# Designing a minibinder against an acyl carrier protein

The target is an acyl carrier protein from Oxalobacteraceae.

Target sequence: MQLANIKERIATCLEKNLDTDRQKLLSDTPFTDLDYDSLTMAEIIFMLEDEFNVKFDNVSSNDYPTNLTDLAKQIQQLLPSGAEVSTASTVPVGTMLQPGAQQC

Starting binder: PSILERNLRSPRVQRLHRYMARRLEEDSSEATLRLIENQLDMMIAEDPDIARAVTMLNRSYFEGRSPKVVALMDKVMRKVEAAQ

This is the structural model for those sequences.
């Protein structure tokens, strides 16, 4: 999944659940500047584990992402990897990287 | 209504409880129990009233279903009371 798509899904999720300004998120405003405390960050992590069906290995205050892009990169690393450019050009495997998994 | 009653209805508390309960239903391993305890310890440091409400919901949900989870929630509740 491309980073830009991950960022849009996160922004939508946070806007709906935390009433956060979407433009501030997309501008990579540090979460601390949005008054997110450690509890709010834990909520975000849990919420996104459910949204993306991933498991964060270890969550500590030192490992919390700084902004939206940092958070999206962490999720991208947890998803099935893919420089998907060449596969996208050869097969419409693209139910767009297939919902869930490649089945292989 | 008491602070506890308001927190038990809070969307924030409900989200935290739902997430922890789902995680514990999927995996009751020692590693998962430790992760949940660490998260609850962080909640105690941030807001003990929130931690109390989440812990009570988790305990009620797993009562009669998982003695290990209930025992953990009882342990966490003692920590909440010590932090007050």
């Amino acid at each position: 999944m491309q980073l830009a798509n991950i960022k849009e899904r996160i922004a939508t999720c946070l806007e709906k659940n935390l009433d956060t300004d979407r433009q501030k998120l997309l501008s990579d405003t540090p979460f601390t500047d949005l008054d997110y405390d450690s509890l709010t960050m834990a909520e975000i992590i849990f919420m996104l584990e459910d949204e993306f069906n991933v498991k964060f290995d270890n969550v500590s205050s030192n490992d919390y992402p700084t902004n939206l892009t940092d958070l999206a990169k962490q999720i991208q690393q947890l998803l099935p990897s893919g420089a998907e450019v060449s596969t996208a050009s050869t097969v419409p495997v693209g139910t767009m990287l297939q919902p869930g998994a490649q089945q292989c | 209504p008491s602070i506890l009653e308001r927190n038990l209805r809070s969307p924030r508390v409900q989200r935290l409880h739902r997430y922890m309960a789902r995680r514990l239903e999927e995996d009751s391993s020692e590693a998962t129990l430790r992760l949940i305890e660490n998260q609850l310890d962080m909640m105690i440091a941030e807001d003990p009233d929130i931690a109390r409400a989440v812990t009570m919901l988790n305990r009620s949900y797993f009562e009669g279903r998982s003695p290990k989870v209930v025992a953990l929630m009882d342990k966490v509740m003692r920590k909440v009371e010590a932090a007050q």

All structures and binding effects here are computed, not measured, and could be mistaken.

## Around the target's Leu39 and Phe46

True or false: with Leu16Tyr, the binder no longer binds as well as the starting design? False; it is predicted to bind far better. The starting design has no reliable docked position, whereas binder Tyr16, on helix 2, rests against the target's Leu39, Ala42, Glu43 and Phe46. Its ring plausibly suits this largely nonpolar patch. This design becomes the current lead.

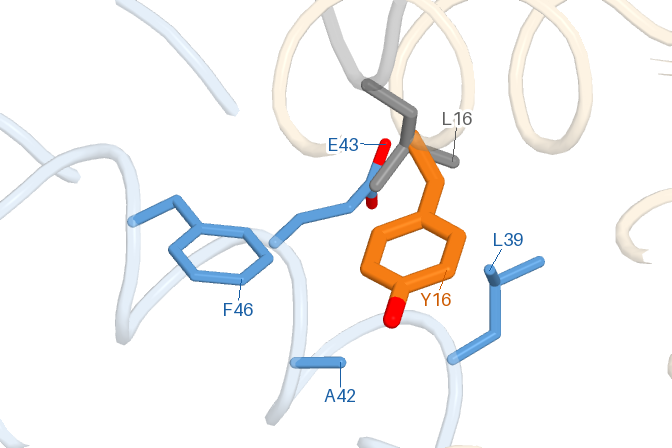
Leu16Tyr beside target Leu39, Ala42, Glu43 and Phe46, with the old side chain gray, the new one orange and target residues blue. The close-ups each come from a single predicted structure, whose polar contacts are dashed; the text follows the consensus of the predictions, so the two can differ.

Is Pro1Ser/Met43Ile likely to gain or lose affinity? It is predicted to gain, and both mutations carry forward. Binder position 1 makes no lasting target contact either way, while Ile43, on helix 3, meets the target's Ser38 and Leu39 just as methionine does. The stiffer, branched side chain may fit better, but neither mutation is tested alone.

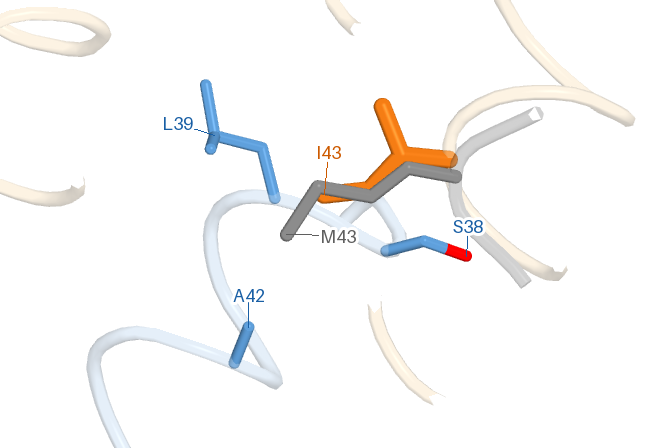
Met43Ile with target Ser38, Leu39 and Ala42.

Is binding diminished by Met20Gln? Yes, sharply, in the prediction. On binder helix 2, Met20 only grazes the target's Phe46, while glutamine packs against it. Elsewhere, binder Asn38 loses its hydrogen bond to the backbone of target Asn62, and binder Met42 leaves target Asp63. An amide may be poorly accommodated beside the ring, though the contacts don't account for so large a drop.

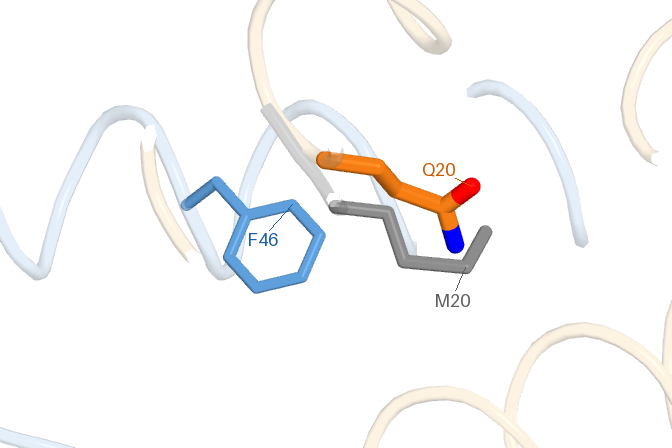
Met20Gln next to target Phe46.

True or false: Arg12Tyr/Gln39Asn binds less tightly than the current lead? True; predicted binding is far weaker, with no dependable pose. In the lead, Arg12 on binder helix 2 forms a salt bridge with target Asp37, hydrogen-bonds to Thr40 and lies against Leu39. Binder Gln39, on helix 3, contacts target Ala42 and Phe46. Tyrosine lacks the charge and asparagine has less reach, so either could be responsible.

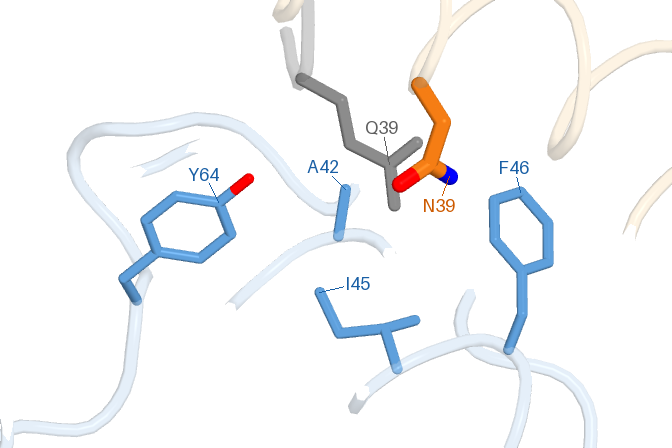
Gln39Asn among target Ala42, Ile45, Phe46 and Tyr64.

Does Ile36Trp leave the binder unable to match the current lead? Yes, it is modelled as binding far less well. Both side chains reach target Phe46 from helix 3, but with tryptophan, binder Arg23 loses that ring and binder Tyr16 loses target Glu43. The bulky indole probably crowds its neighbours, and a new contact between binder Met42 and target Ser61 doesn't compensate.

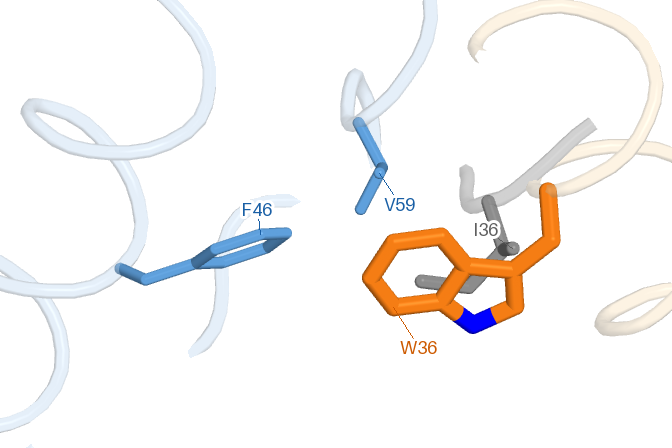
Ile36Trp with target Phe46 and Val59.

Should we expect Tyr19Phe/Ile43Lys to gain or lose affinity? The prediction is a large loss. The binder shifts, and its helix 2 residue 19 moves from target Phe46 and Met47 to Leu39, Ala42, Glu43 and Phe46. Binder Lys43 pairs with target Asp37 but gives up Ser38, while binder Arg12 loses target Leu39 and Thr40. The new salt bridge may come at the expense of the original fit.

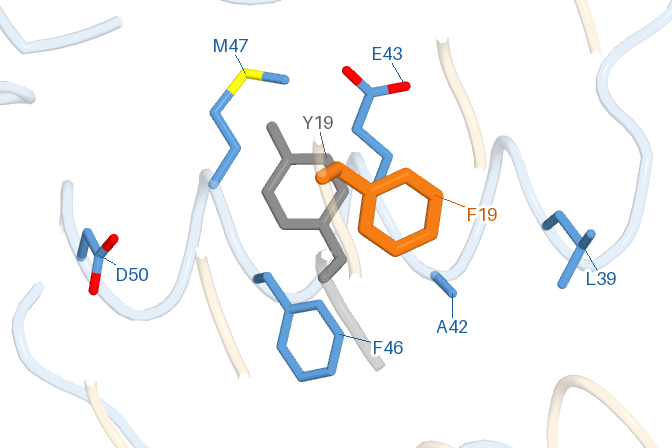
Tyr19Phe with target Leu39, Ala42, Glu43, Phe46, Met47 and Asp50.

## Helix 3 and the target's loop from Lys55 to Tyr64

Is binding diminished in the Leu35Lys/Gln39Trp variant? Yes, greatly, by prediction. Binder Lys35 trades leucine's contact with target Asp57 for packing on Val59 and a hydrogen bond to the Phe56 backbone. Binder Trp39 adds target Glu43 to Ala42 and Phe46. However, the pose moves and binder Arg12 loses its hold on target Asp37, Leu39 and Thr40, which likely outweighs these gains.

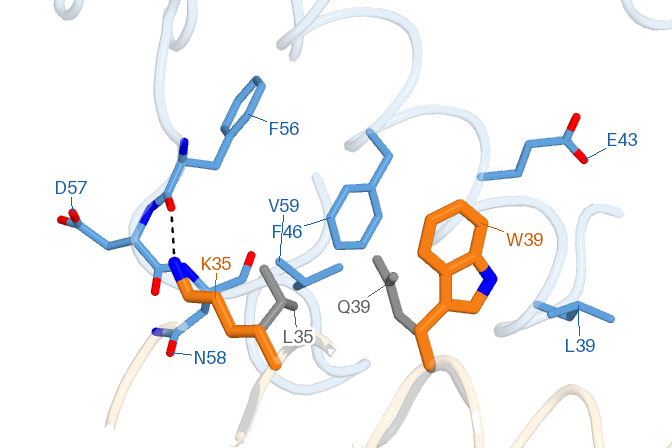
Gln39Trp and Leu35Lys near target Glu43, Phe46, Phe56 and Val59, with the old binder laid onto the new pose.

True or false: Thr32Gln binds less tightly than the current lead? True, according to the prediction. Binder Thr32 brushes target Asp57, and glutamine merely brushes Lys55 and Phe56 instead. Binder Asp27 gains a salt bridge with target Lys55, but binder Arg23 loses one with target Asp57. The longer side chain seems to reshuffle nearby charges while adding little itself.

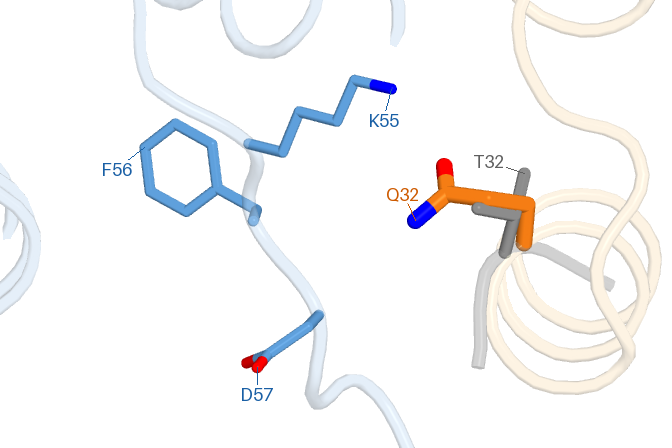
Thr32Gln near target Lys55, Phe56 and Asp57.

With Met42Gln, does the binder fall short of the current lead? No; it is expected to bind about as well, and the lead stays. Binder Gln42 keeps methionine's contact with target Tyr64 but drops Asp63, and binder Asn38 loses its hydrogen bond to target Asn62. Those lost contacts appear dispensable.

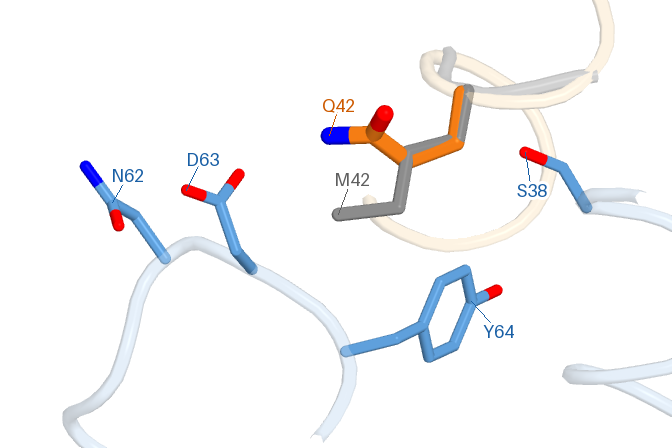
Met42Gln with target Ser38, Asn62, Asp63 and Tyr64.

## The charged residues flanking the nonpolar patch

Is Arg12Tyr/Met20His likely to gain or lose affinity? It is predicted to lose heavily, and no convincing pose remains. The design gives up Arg12's salt bridge to target Asp37 and changes the binder residue that skims target Phe46. Losing the charge is a plausible cause, but histidine may contribute.

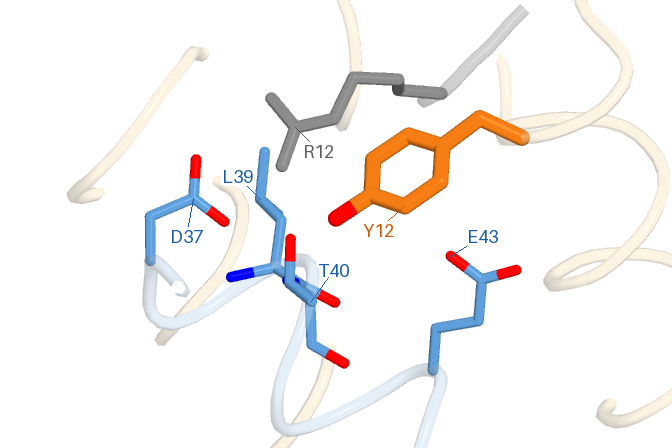
Arg12Tyr with target Asp37, Leu39, Thr40 and Glu43.

Does Tyr19Arg/Met20Ser diminish binding? No, predicted binding is roughly unchanged, and the lead is kept. Binder Arg19 retains target Phe46 but not Met47, and binder Ser20 also touches Phe46. Arginine's long side chain may stand in for the ring. Serine's presence shows that polarity alone cannot explain the Met20Gln result.

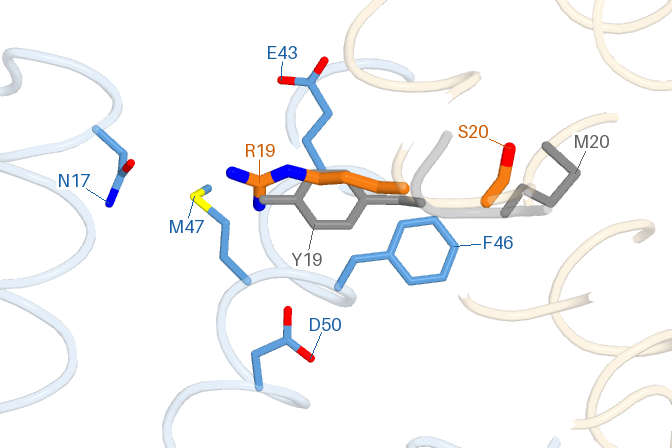
Tyr19Arg and Met20Ser near target Glu43, Phe46, Met47 and Asp50.

True or false: Glu26Leu/Glu46Lys binds less tightly than the current lead? True, and the computed drop is large. On binder helix 2, Leu26 cannot replace glutamate's salt bridge with target Lys55. On helix 3, Glu46 hydrogen-bonds to target Ser38, including its backbone, whereas lysine hardly reaches it. Removing the like-charge pairing with target Asp37 apparently cannot offset these losses.

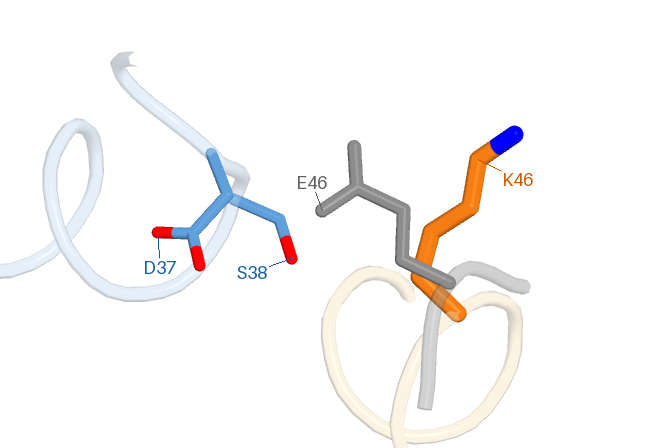
Glu46Lys beside target Asp37 and Ser38.

Does Arg15Leu/Arg22Met bind less well than the current lead? Yes, far less well in the model, which finds no reliable pose. In the lead, binder Arg15 lightly touches target Glu43 and binder Arg22 forms a salt bridge with target Asp50. Stripping both positive charges from helix 2 probably spoils its match to this acidic surface.

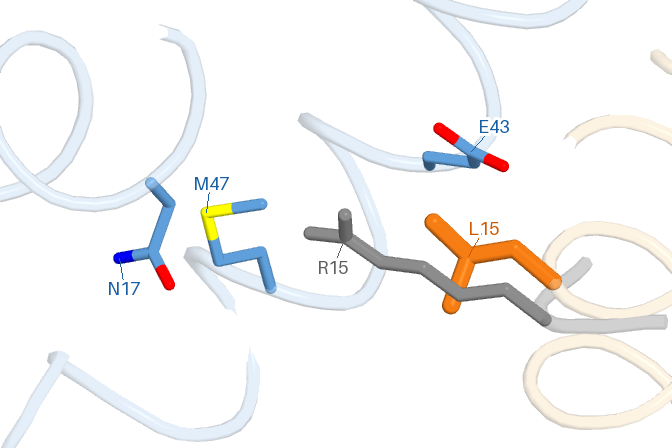
Arg15Leu near target Asn17, Glu43 and Met47, with the variant laid onto the earlier design's pose.

Will Arg12Val gain or lose affinity? A large loss is predicted, again without a settled pose. Valine is short and uncharged, so it can neither pair with target Asp37 nor hydrogen-bond to Thr40. This single mutation isolates binder Arg12's importance and suggests that its removal also hurts both Arg12Tyr designs.

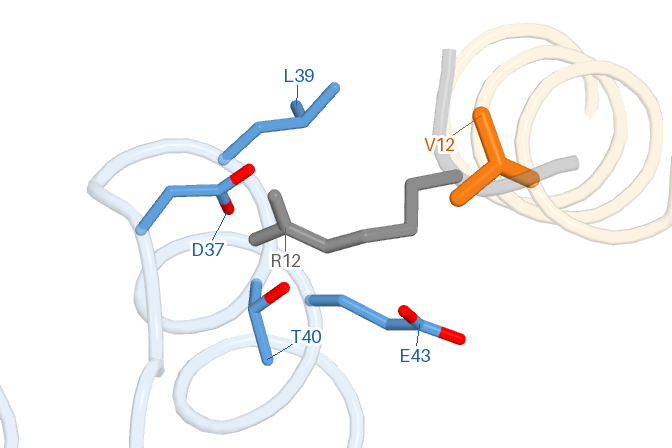
Arg12Val with target Asp37, Leu39, Thr40 and Glu43.

## Packing along the target's Leu39 to Met47 stretch

Is binding diminished in the Tyr19His/Leu35Tyr variant? Yes, it is predicted to weaken. Binder His19 keeps target Phe46 and loses Met47, while binder Tyr35 adds target Ile45 and Phe56 to leucine's contact with Asp57. Since the Arg19 design loses Met47 without evident cost, the contacts offer no clear explanation.

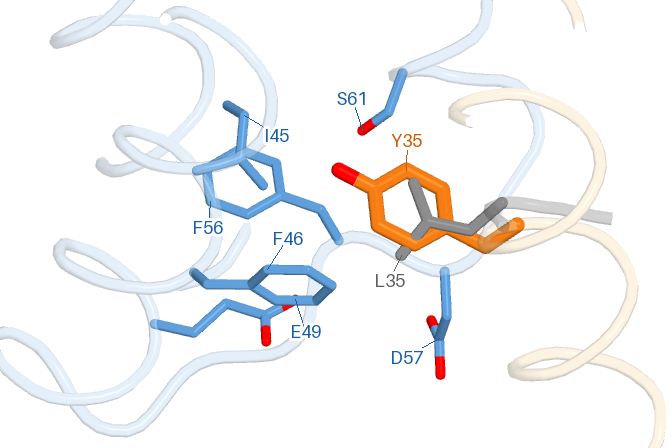
Leu35Tyr among target Ile45, Phe56 and Asp57.

True or false: Tyr16Val/Ile36Val binds less tightly than the current lead? False; it is predicted to bind more tightly, and both mutations are kept. Binder Val16 holds target Leu39 and Glu43 but releases Ala42 and Phe46, and binder Val36 has no lasting target contact. Meanwhile, binder Met20 settles against target Phe46 and binder Ile50 reaches target Leu39. Smaller side chains may let the helices seat better, though neither mutation can be credited alone.

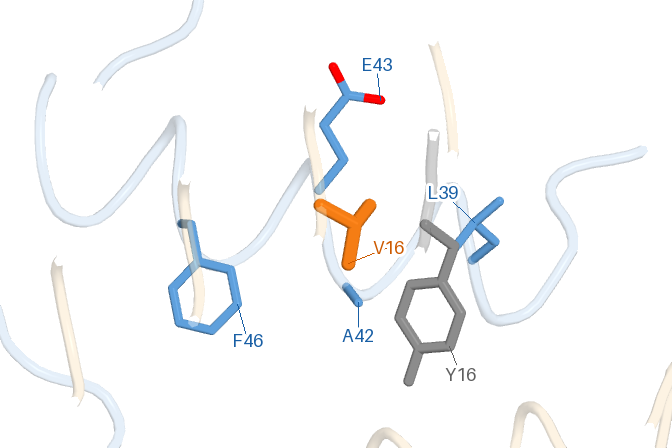
Tyr16Val with target Leu39, Ala42, Glu43 and Phe46.

## What this target wants from a binder

The best design overall carries Pro1Ser/Leu16Val/Ile36Val/Met43Ile. It has a confidently modelled interface and is predicted to bind far better than the start.

Final binder: SSILERNLRSPRVQRVHRYMARRLEEDSSEATLRLVENQLDMIIAEDPDIARAVTMLNRSYFEGRSPKVVALMDKVMRKVEAAQ

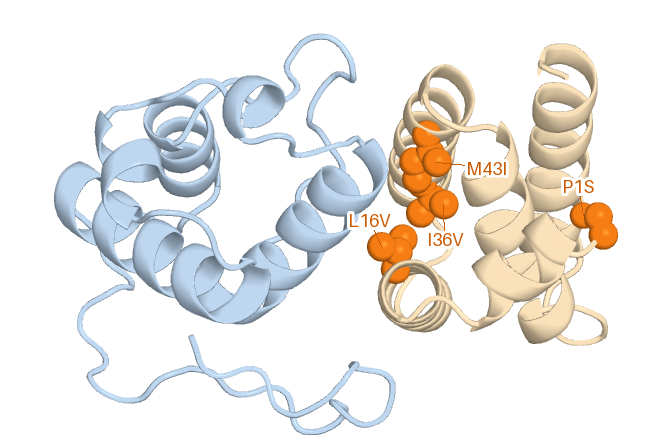
The final complex, with the target pale blue, the binder pale orange and side chains that differ from the start as orange spheres.

The predictions favor snug packing over the target's Leu39 and Phe46. Binder Val16, Ile43 and Ile50 cover Leu39, while binder Tyr19, Met20, Arg23 and Gln39 surround Phe46. Fit seems to matter more than size: tyrosine at binder position 16 improves on leucine, yet valine serves well when paired with Val36.

Around that patch, they favor complementary charges. Binder Arg12, facing target Asp37 and Thr40, has the clearest support. Binder Arg15, Arg22 and Arg23 pair with target Glu43, Asp50 and Glu49, respectively. Binder Glu26 meets target Lys55, and binder Glu46 hydrogen-bonds to target Ser38. Evidence for these comes from paired mutations or the modelled structure alone.

The predictions leave room for Gln42, or Arg19 together with Ser20, in the binder. They argue against removing Arg12 or stripping other charged partners, against Trp36, Gln20 and Gln32, and against new contacts that pull Arg12 off the target.